# Redesigning a nanobody against a D-Ala-D-Ala carboxypeptidase family metallohydrolase

The target, a D-Ala-D-Ala carboxypeptidase family metallohydrolase from Phascolarctobacterium: MAKYFVQSEFNCRCGCGHTSKALLIDTLDVIRAELGCPIYITSGARCPAHNAAVGGVPDSYHICGLAADCVPDDGDLNRLANIMRQFAPTANILIYYSSGFVHFDLGCGLNGRTLIMD

The starting nanobody, numbered sequentially along the chain: QVQLVESGGGLVQAGGSLRLSCAASGSTSSRIAMGWYRQAPGKQREVVATSRRLRPPFYADSVKGRFTISRDNDKNTVDLQMNNLKPEDTADYYCRALVRGPDGPLYLYWGQGTQVTVSS

Modelled complex:
């Protein structure tokens, strides 16, 4: 059971009941502990219909519950991304500077990338 | 829906001071965090300072001791007092709010920006 997150924070915004896998939540819990301030989940799991509605790609890791869009309480995206890399070296980390969040997913398994998306 | 309007930018000599103000209007939903970001030409947008619920303000290392963020809940404003300004502080400055909507989801809102130019 995660110290810092409740399951419902990761529910699909459409209300269908789809939510994120424990592996993602437990990984973010360790990252949150190291970050030392709250991480806000602005998007967690997405059912296929909701993913399409928000413009997500068809193979989005949000669909399988292995991705989250994260906002650090202090607003420092770079520090969050660095800590994410430290604790999940194979994760994909997509930094949306102008949008103000970091996408984090565990779907790659190999050579996870940190990318600047906007 | 929340709207953010920045003011107070301009041209200032190095060593000078400016005060930026961000007025928030719209929804009475919970404003979890409000802050200031900046974007210099050719650089990514970066956090400058964040006013947080029930925690001390956050400051980027480059501005600690020089900048002070303050909130006025009666006026729904968040201000950034910038002292001892340096040419590297030259940037567009943006107000950002993280808000919990009445339906429960979290939203980010940005202002249009205000330009600060620090001449040497």

Every structure here is modelled, and every verdict on binding comes from a predicted interface score, not from a measurement.

1. What happens when L108, in CDR3, becomes tyrosine (L108Y)? The design ranks far worse than the starting nanobody, which is the first incumbent and stays in place. In the incumbent, L108 rests against the target's V71 and G100. The model offers no trustworthy position for Y108, so its new contacts can't be read. One plausible reason is that this spot suits a compact, nonpolar side chain better than a larger one carrying a hydroxyl.

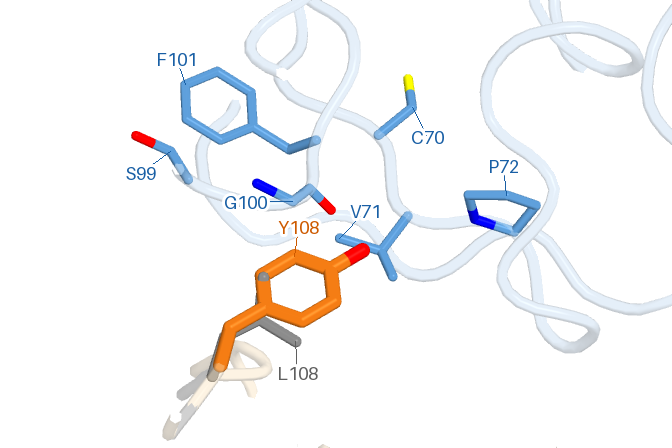
L108Y laid onto the earlier design's pose, with the old side chain in gray, the new one in orange and target residues including V71, S99, G100 and F101 in blue. Throughout, dashed lines are the polar contacts of just the one model drawn; the discussion ignores those that don't recur across predictions.

2. Does it matter if P56, in CDR2, is exchanged for arginine (P56R)? The design scores above the incumbent, so R56 is carried forward. The contacts don't explain why: neither P56 before nor R56 after holds a steady contact with the target. The change swaps a rigid, uncharged residue for a long, positively charged one, but nothing in the modelled interface shows how that helps.

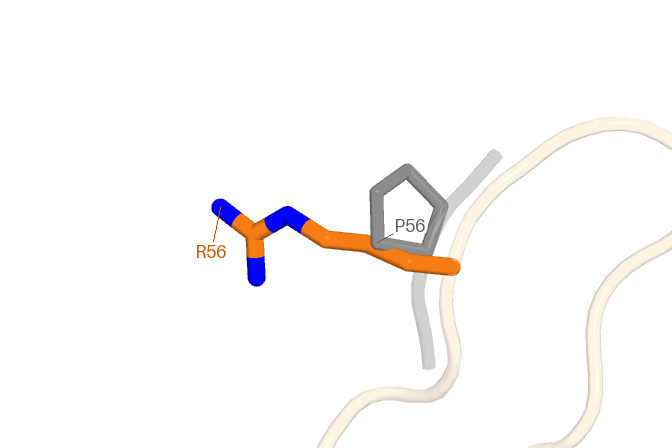
P56R, with no target residue close enough to be drawn.

3. Can CDR2 take three changes together, T50Y + R52K + R55P? By the score this design is far inferior to the incumbent, and none of the three is kept. In the incumbent, T50's side chain hydrogen-bonds to the backbone of the target's D74, R52 forms a salt bridge with D73, and R55 lies against P38 while also pairing with D73. None of the replacements has a dependable modelled position. K52 keeps the positive charge, whereas P55 gives one up, which may hurt beside an acidic residue. The three changes can't be told apart here.

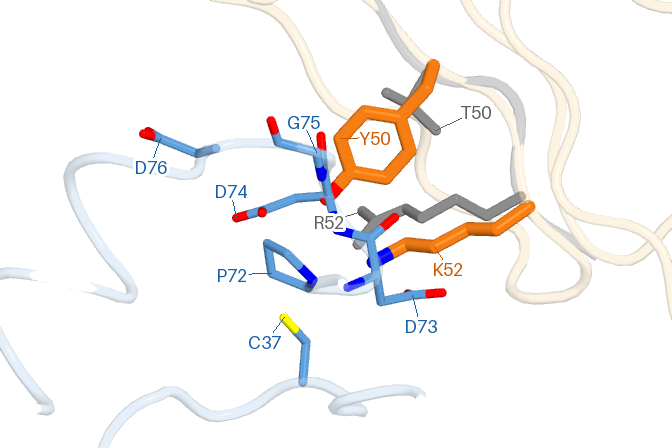
T50Y and R52K laid onto the earlier design's pose, near the target's D73, D74, G75 and D76.

4. What about R52F + R55H in CDR2, joined by L108S in CDR3? The design is predicted to bind far more weakly than the incumbent, which stays unchanged. At stake are the two arginines' salt bridges with the target's D73 and the packing of L108 on V71 and G100. The model doesn't settle where F52, H55 or S108 would go. Phenylalanine has no charge to offer D73, and serine is smaller and more polar than leucine, so either loss could contribute, but the design doesn't say how much.

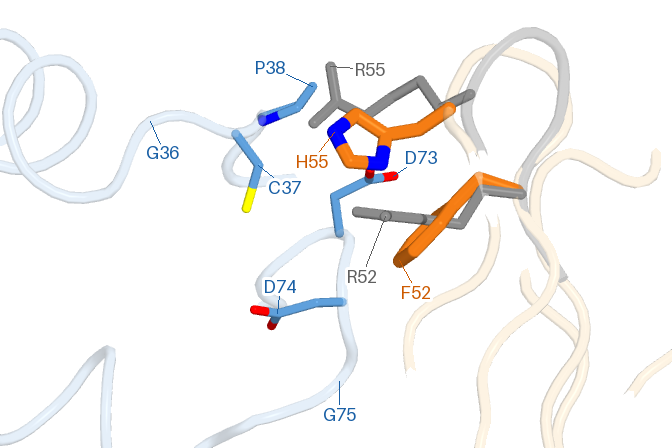
R52F and R55H laid onto the earlier design's pose, around the target's P38, D73 and D74.

5. How does the incumbent respond to F58Y in CDR2 together with L98R and P105L in CDR3? It ranks far worse with them, and all three are dropped. Before the changes, F58 packs against the target's D74, L98 against Y40 and P105 against R13. Afterwards none of the new side chains can be placed with confidence. L98R puts a charged group where a nonpolar one met an aromatic ring, a likely source of trouble, though the design doesn't isolate it.

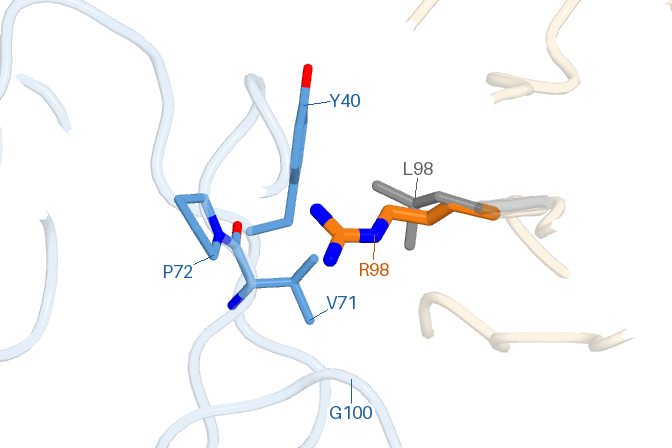
L98R laid onto the earlier design's pose, with the target's Y40, V71, P72 and G100.

6. Would threonine serve in place of I32, in CDR1 (I32T)? The design scores below the incumbent, and I32 stays. Isoleucine packs on the target's Y40; T32 makes no steady contact at all. Threonine is smaller and more polar, so it probably gives up nonpolar contact with that ring.

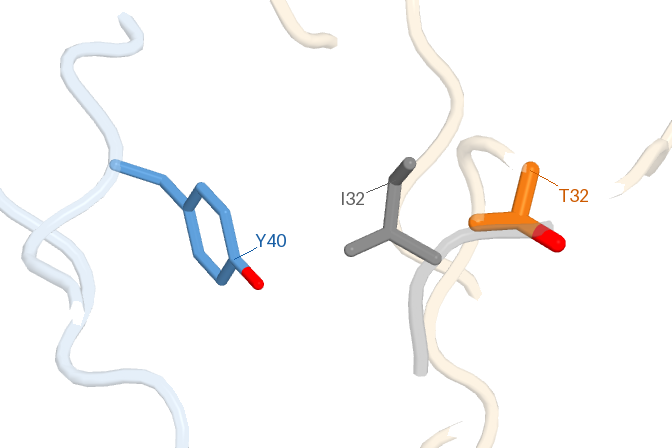
I32T beside the target's Y40.

7. What do two neighboring CDR3 changes do as a pair, P105Y + Y107E? The design is superior to the incumbent by the score, and both changes are carried forward. Position 105 keeps its contact with the target's R13, now through a tyrosine. Position 107 had no steady contact as tyrosine, but E107 forms a salt bridge with R13. Opposite charges meeting there probably help, though the pair was tried together and the credit can't be divided.

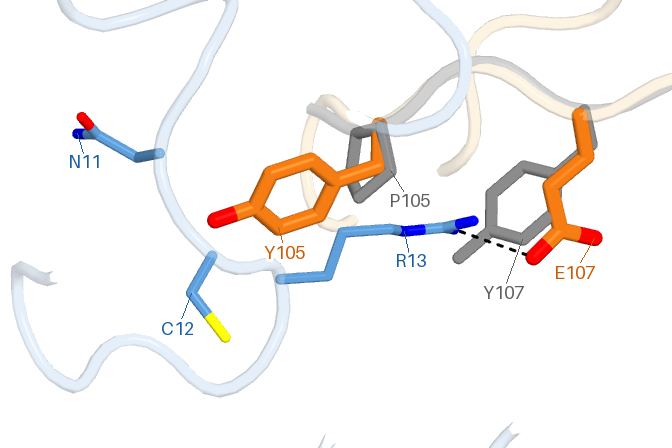
P105Y and Y107E around the target's N11, C12 and R13.

8. Can two CDR3 leucines both become aromatic, L106Y + L108F? This design ranks far worse, and the incumbent keeps both leucines. Y106 packs on the target's Y40 just as L106 did. F108 still meets V71 and adds T42, S99 and F101, but no longer packs on G100. Elsewhere, the side chain of R96 gains a hydrogen bond to the backbone of G100. More contacts clearly don't guarantee a better score; the bulk of F108 may be a poor fit, but this pair alone can't show which change is at fault.

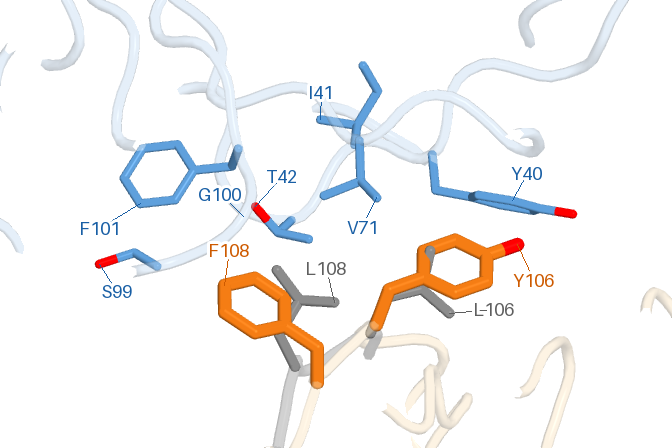
L106Y and L108F, with target residues including Y40, T42, V71, S99 and F101.

9. What if R53T in CDR2 is combined with L106Y + E107D in CDR3? The design is predicted to bind more tightly than the incumbent, so all three changes are carried forward. T53, like R53 before it, has no steady contact. Y106 packs on the target's Y40, as L106 did, and its backbone now hydrogen-bonds to R13. D107 preserves the salt bridge that E107 made with R13, and the unchanged D103 gains one too. Greater negative charge around R13 is a reasonable explanation, but the three changes share the credit.

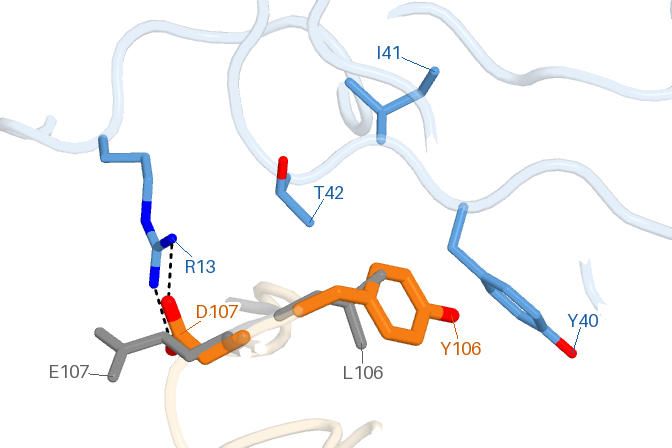
L106Y and E107D near the target's R13, Y40, I41 and T42.

10. Is there room for smaller or uncharged side chains at two arginines, with R55V in CDR2 and R96Y in CDR3? By the score the design is far inferior, and the incumbent holds. R55 had packed on the target's P38 and paired with D73; V55 does neither steadily. R96 had only light contact with V71, G75 and G100, and Y96 has none that lasts. The side chain of Y37 gains a hydrogen bond to the backbone of G75, evidently without making up the difference. Both changes remove positive charge, which may matter near D73, but their effects can't be separated.

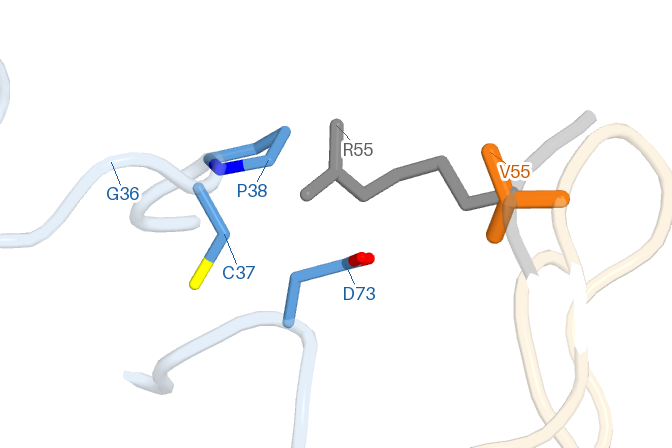
R55V near the target's G36, C37, P38 and D73.

11. How about R52I in CDR2 with R96S in CDR3? The design scores far below the incumbent, and neither change is kept. R52 packs on the target's D73 and D74 and forms a salt bridge with D73, while R96 only grazes V71, G75 and G100. Neither I52 nor S96 has a modelled position worth trusting. Isoleucine can't supply the charge that D73 met before, a likely part of the loss, with the share due to R96S unknown.

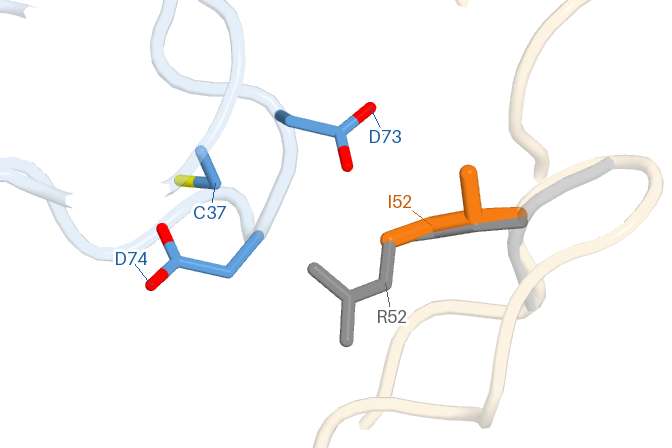
R52I laid onto the earlier design's pose, near the target's C37, D73 and D74.

12. Would a larger aromatic ring do at position 106, in CDR3 (Y106W)? This design ranks worse than the incumbent, so Y106 remains. W106 retains both the packing on the target's Y40 and the backbone hydrogen bond to R13. What disappears is I32's contact with Y40. The larger tryptophan may crowd out that neighboring contact.

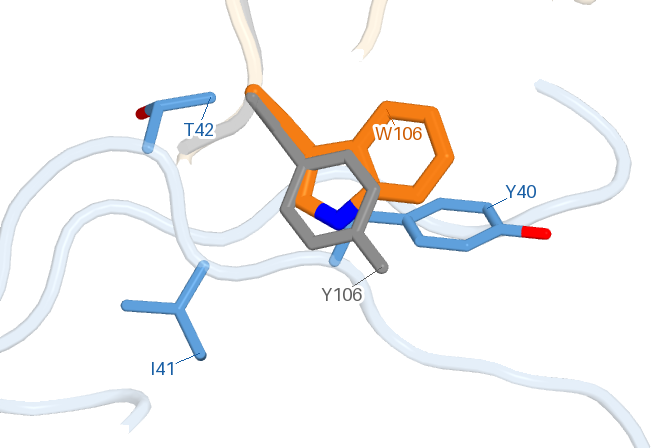
Y106W beside the target's Y40, I41 and T42.

13. What becomes of the incumbent with R55D in CDR2 and Y105F in CDR3? It scores about the same, so the changes are not adopted. D55 loses R55's packing on the target's P38 and its salt bridge with D73, leaving two negative charges close together. F105 still packs on R13 and adds N11. A gain at 105 may offset a cost at 55, or neither may matter much; the pair doesn't reveal which.

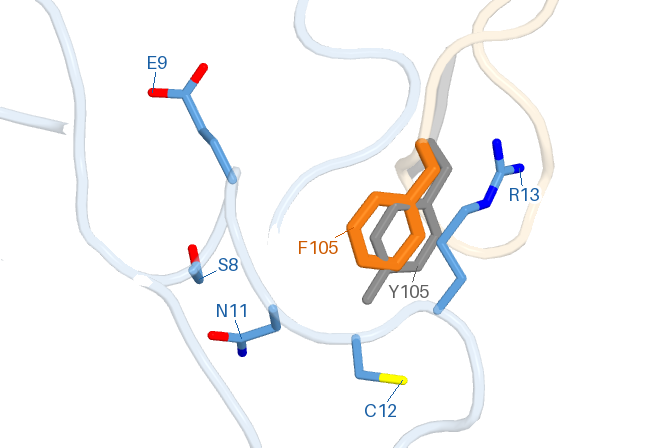
Y105F near the target's E9, N11, C12 and R13.

14. What is the effect of I32Y in CDR1 along with Y105D + Y106L in CDR3? The design is predicted to bind more weakly, and the incumbent stands. Y32 loses steady contact with the target's Y40. D105 packs on R13 and forms a salt bridge with it, but D103 loses its own. L106 still packs on Y40 without the backbone hydrogen bond to R13. The new charge pair seems to replace an old one rather than add to it, though no single change can be blamed.

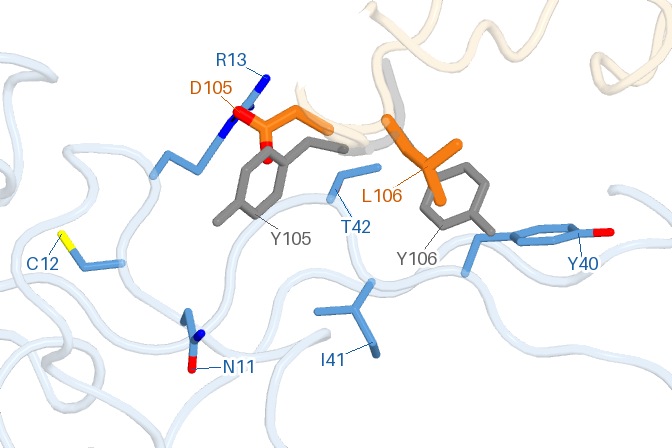
Y105D and Y106L, with the target's N11, R13, Y40 and T42.

15. Does a hydroxyl help at position 58, in CDR2 (F58Y)? The design ranks level with the incumbent, and F58 is retained. Y58 keeps the packing on the target's D74 and adds a hydrogen bond to D76. Tyrosine's polarity suits an acidic neighbor, but the extra bond brings no visible gain in the score.

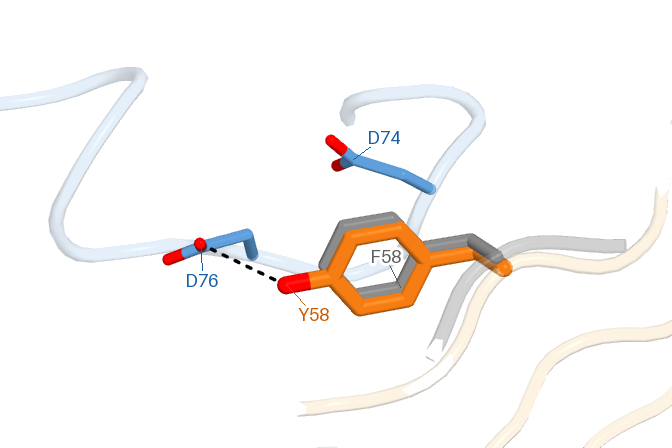
F58Y beside the target's D74 and D76.

16. What does phenylalanine do at position 108, in CDR3, when it is the only change (L108F)? The design is far inferior to the incumbent by the score, and L108 stays. F108 packs on the target's T42, V71, S99 and F101, where leucine met V71 and G100. The larger ring finds more neighbors yet scores much lower, so its size probably doesn't suit this spot.

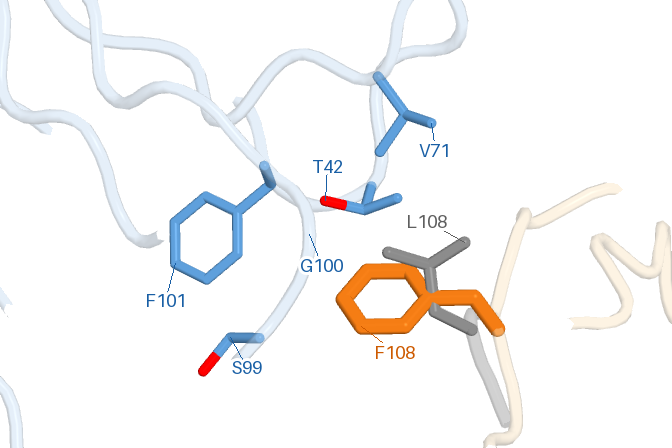
L108F among the target's T42, V71, S99, G100 and F101.

17. Can R52 in CDR2 become glutamine while D107 in CDR3 becomes tryptophan (R52Q + D107W)? The design ranks far worse, and both original residues remain. R52 had its salt bridge with the target's D73, and D107 had one with R13. The model can't place Q52 or W107 reliably. Both replacements are uncharged, so losing two charge pairs is the likely problem, with no way to weigh one against the other.

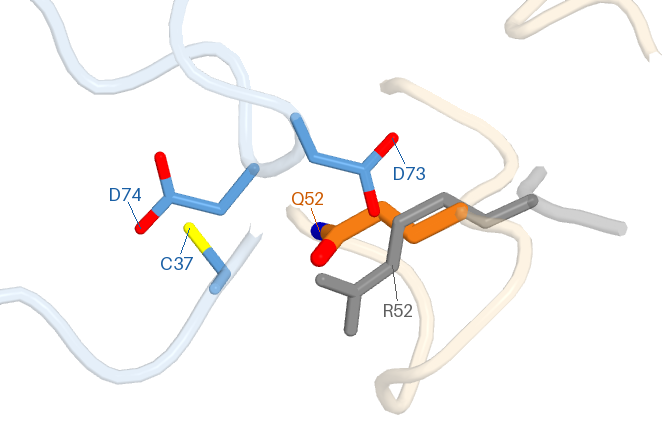
R52Q near the target's C37, D73 and D74.

The best design overall is the one that emerged from the ninth question. It carries R53T, P56R, P105Y, L106Y and Y107D relative to the start, and it ranks far better than the starting nanobody.

The final nanobody: QVQLVESGGGLVQAGGSLRLSCAASGSTSSRIAMGWYRQAPGKQREVVATSRTLRRPFYADSVKGRFTISRDNDKNTVDLQMNNLKPEDTADYYCRALVRGPDGYYDLYWGQGTQVTVSS

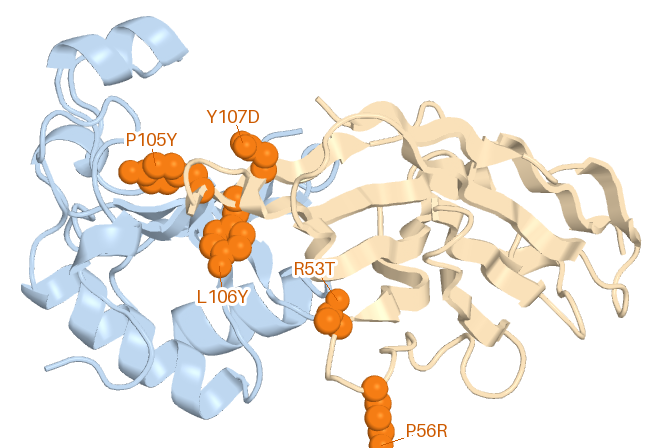
The whole final complex, with the target in pale blue, the binder in pale orange and the side chains that differ from the start as orange spheres.

What does this target want from a binder? Around its R13, the predictions favor negative charge: D107 and D103 both pair with it in the final design, and E107 also did so earlier. Position 105 can rest on R13 as tyrosine, and phenylalanine makes a similar contact.

The target's Y40 favors nonpolar or aromatic company. I32 is worth keeping, since threonine alone ranks worse. At 106, tyrosine is the favored choice; tryptophan alone ranks worse, and leucine does so in a group. L98 touches Y40 too, but was changed only in company.

Beside V71 and G100, position 108 calls for leucine. Tyrosine and phenylalanine each fail badly in the predictions as single changes, so avoid added bulk there.

Near D73 and D74, keep R52: every design replacing it ranks far worse, though always with other changes present. The case for R55 is weaker, because R55D with Y105F scores about the same. T50 is sensibly kept for its bond to D74's backbone, but was never tested alone. Position 58 accepts phenylalanine or tyrosine equally.

Framework residues Q44, R45, V47 and W110 also touch the target, but none was varied, so their importance remains open. The broad lesson is to match charge at R13 and D73, keep nonpolar contact at Y40, and not mistake a longer list of contacts for a better predicted binder.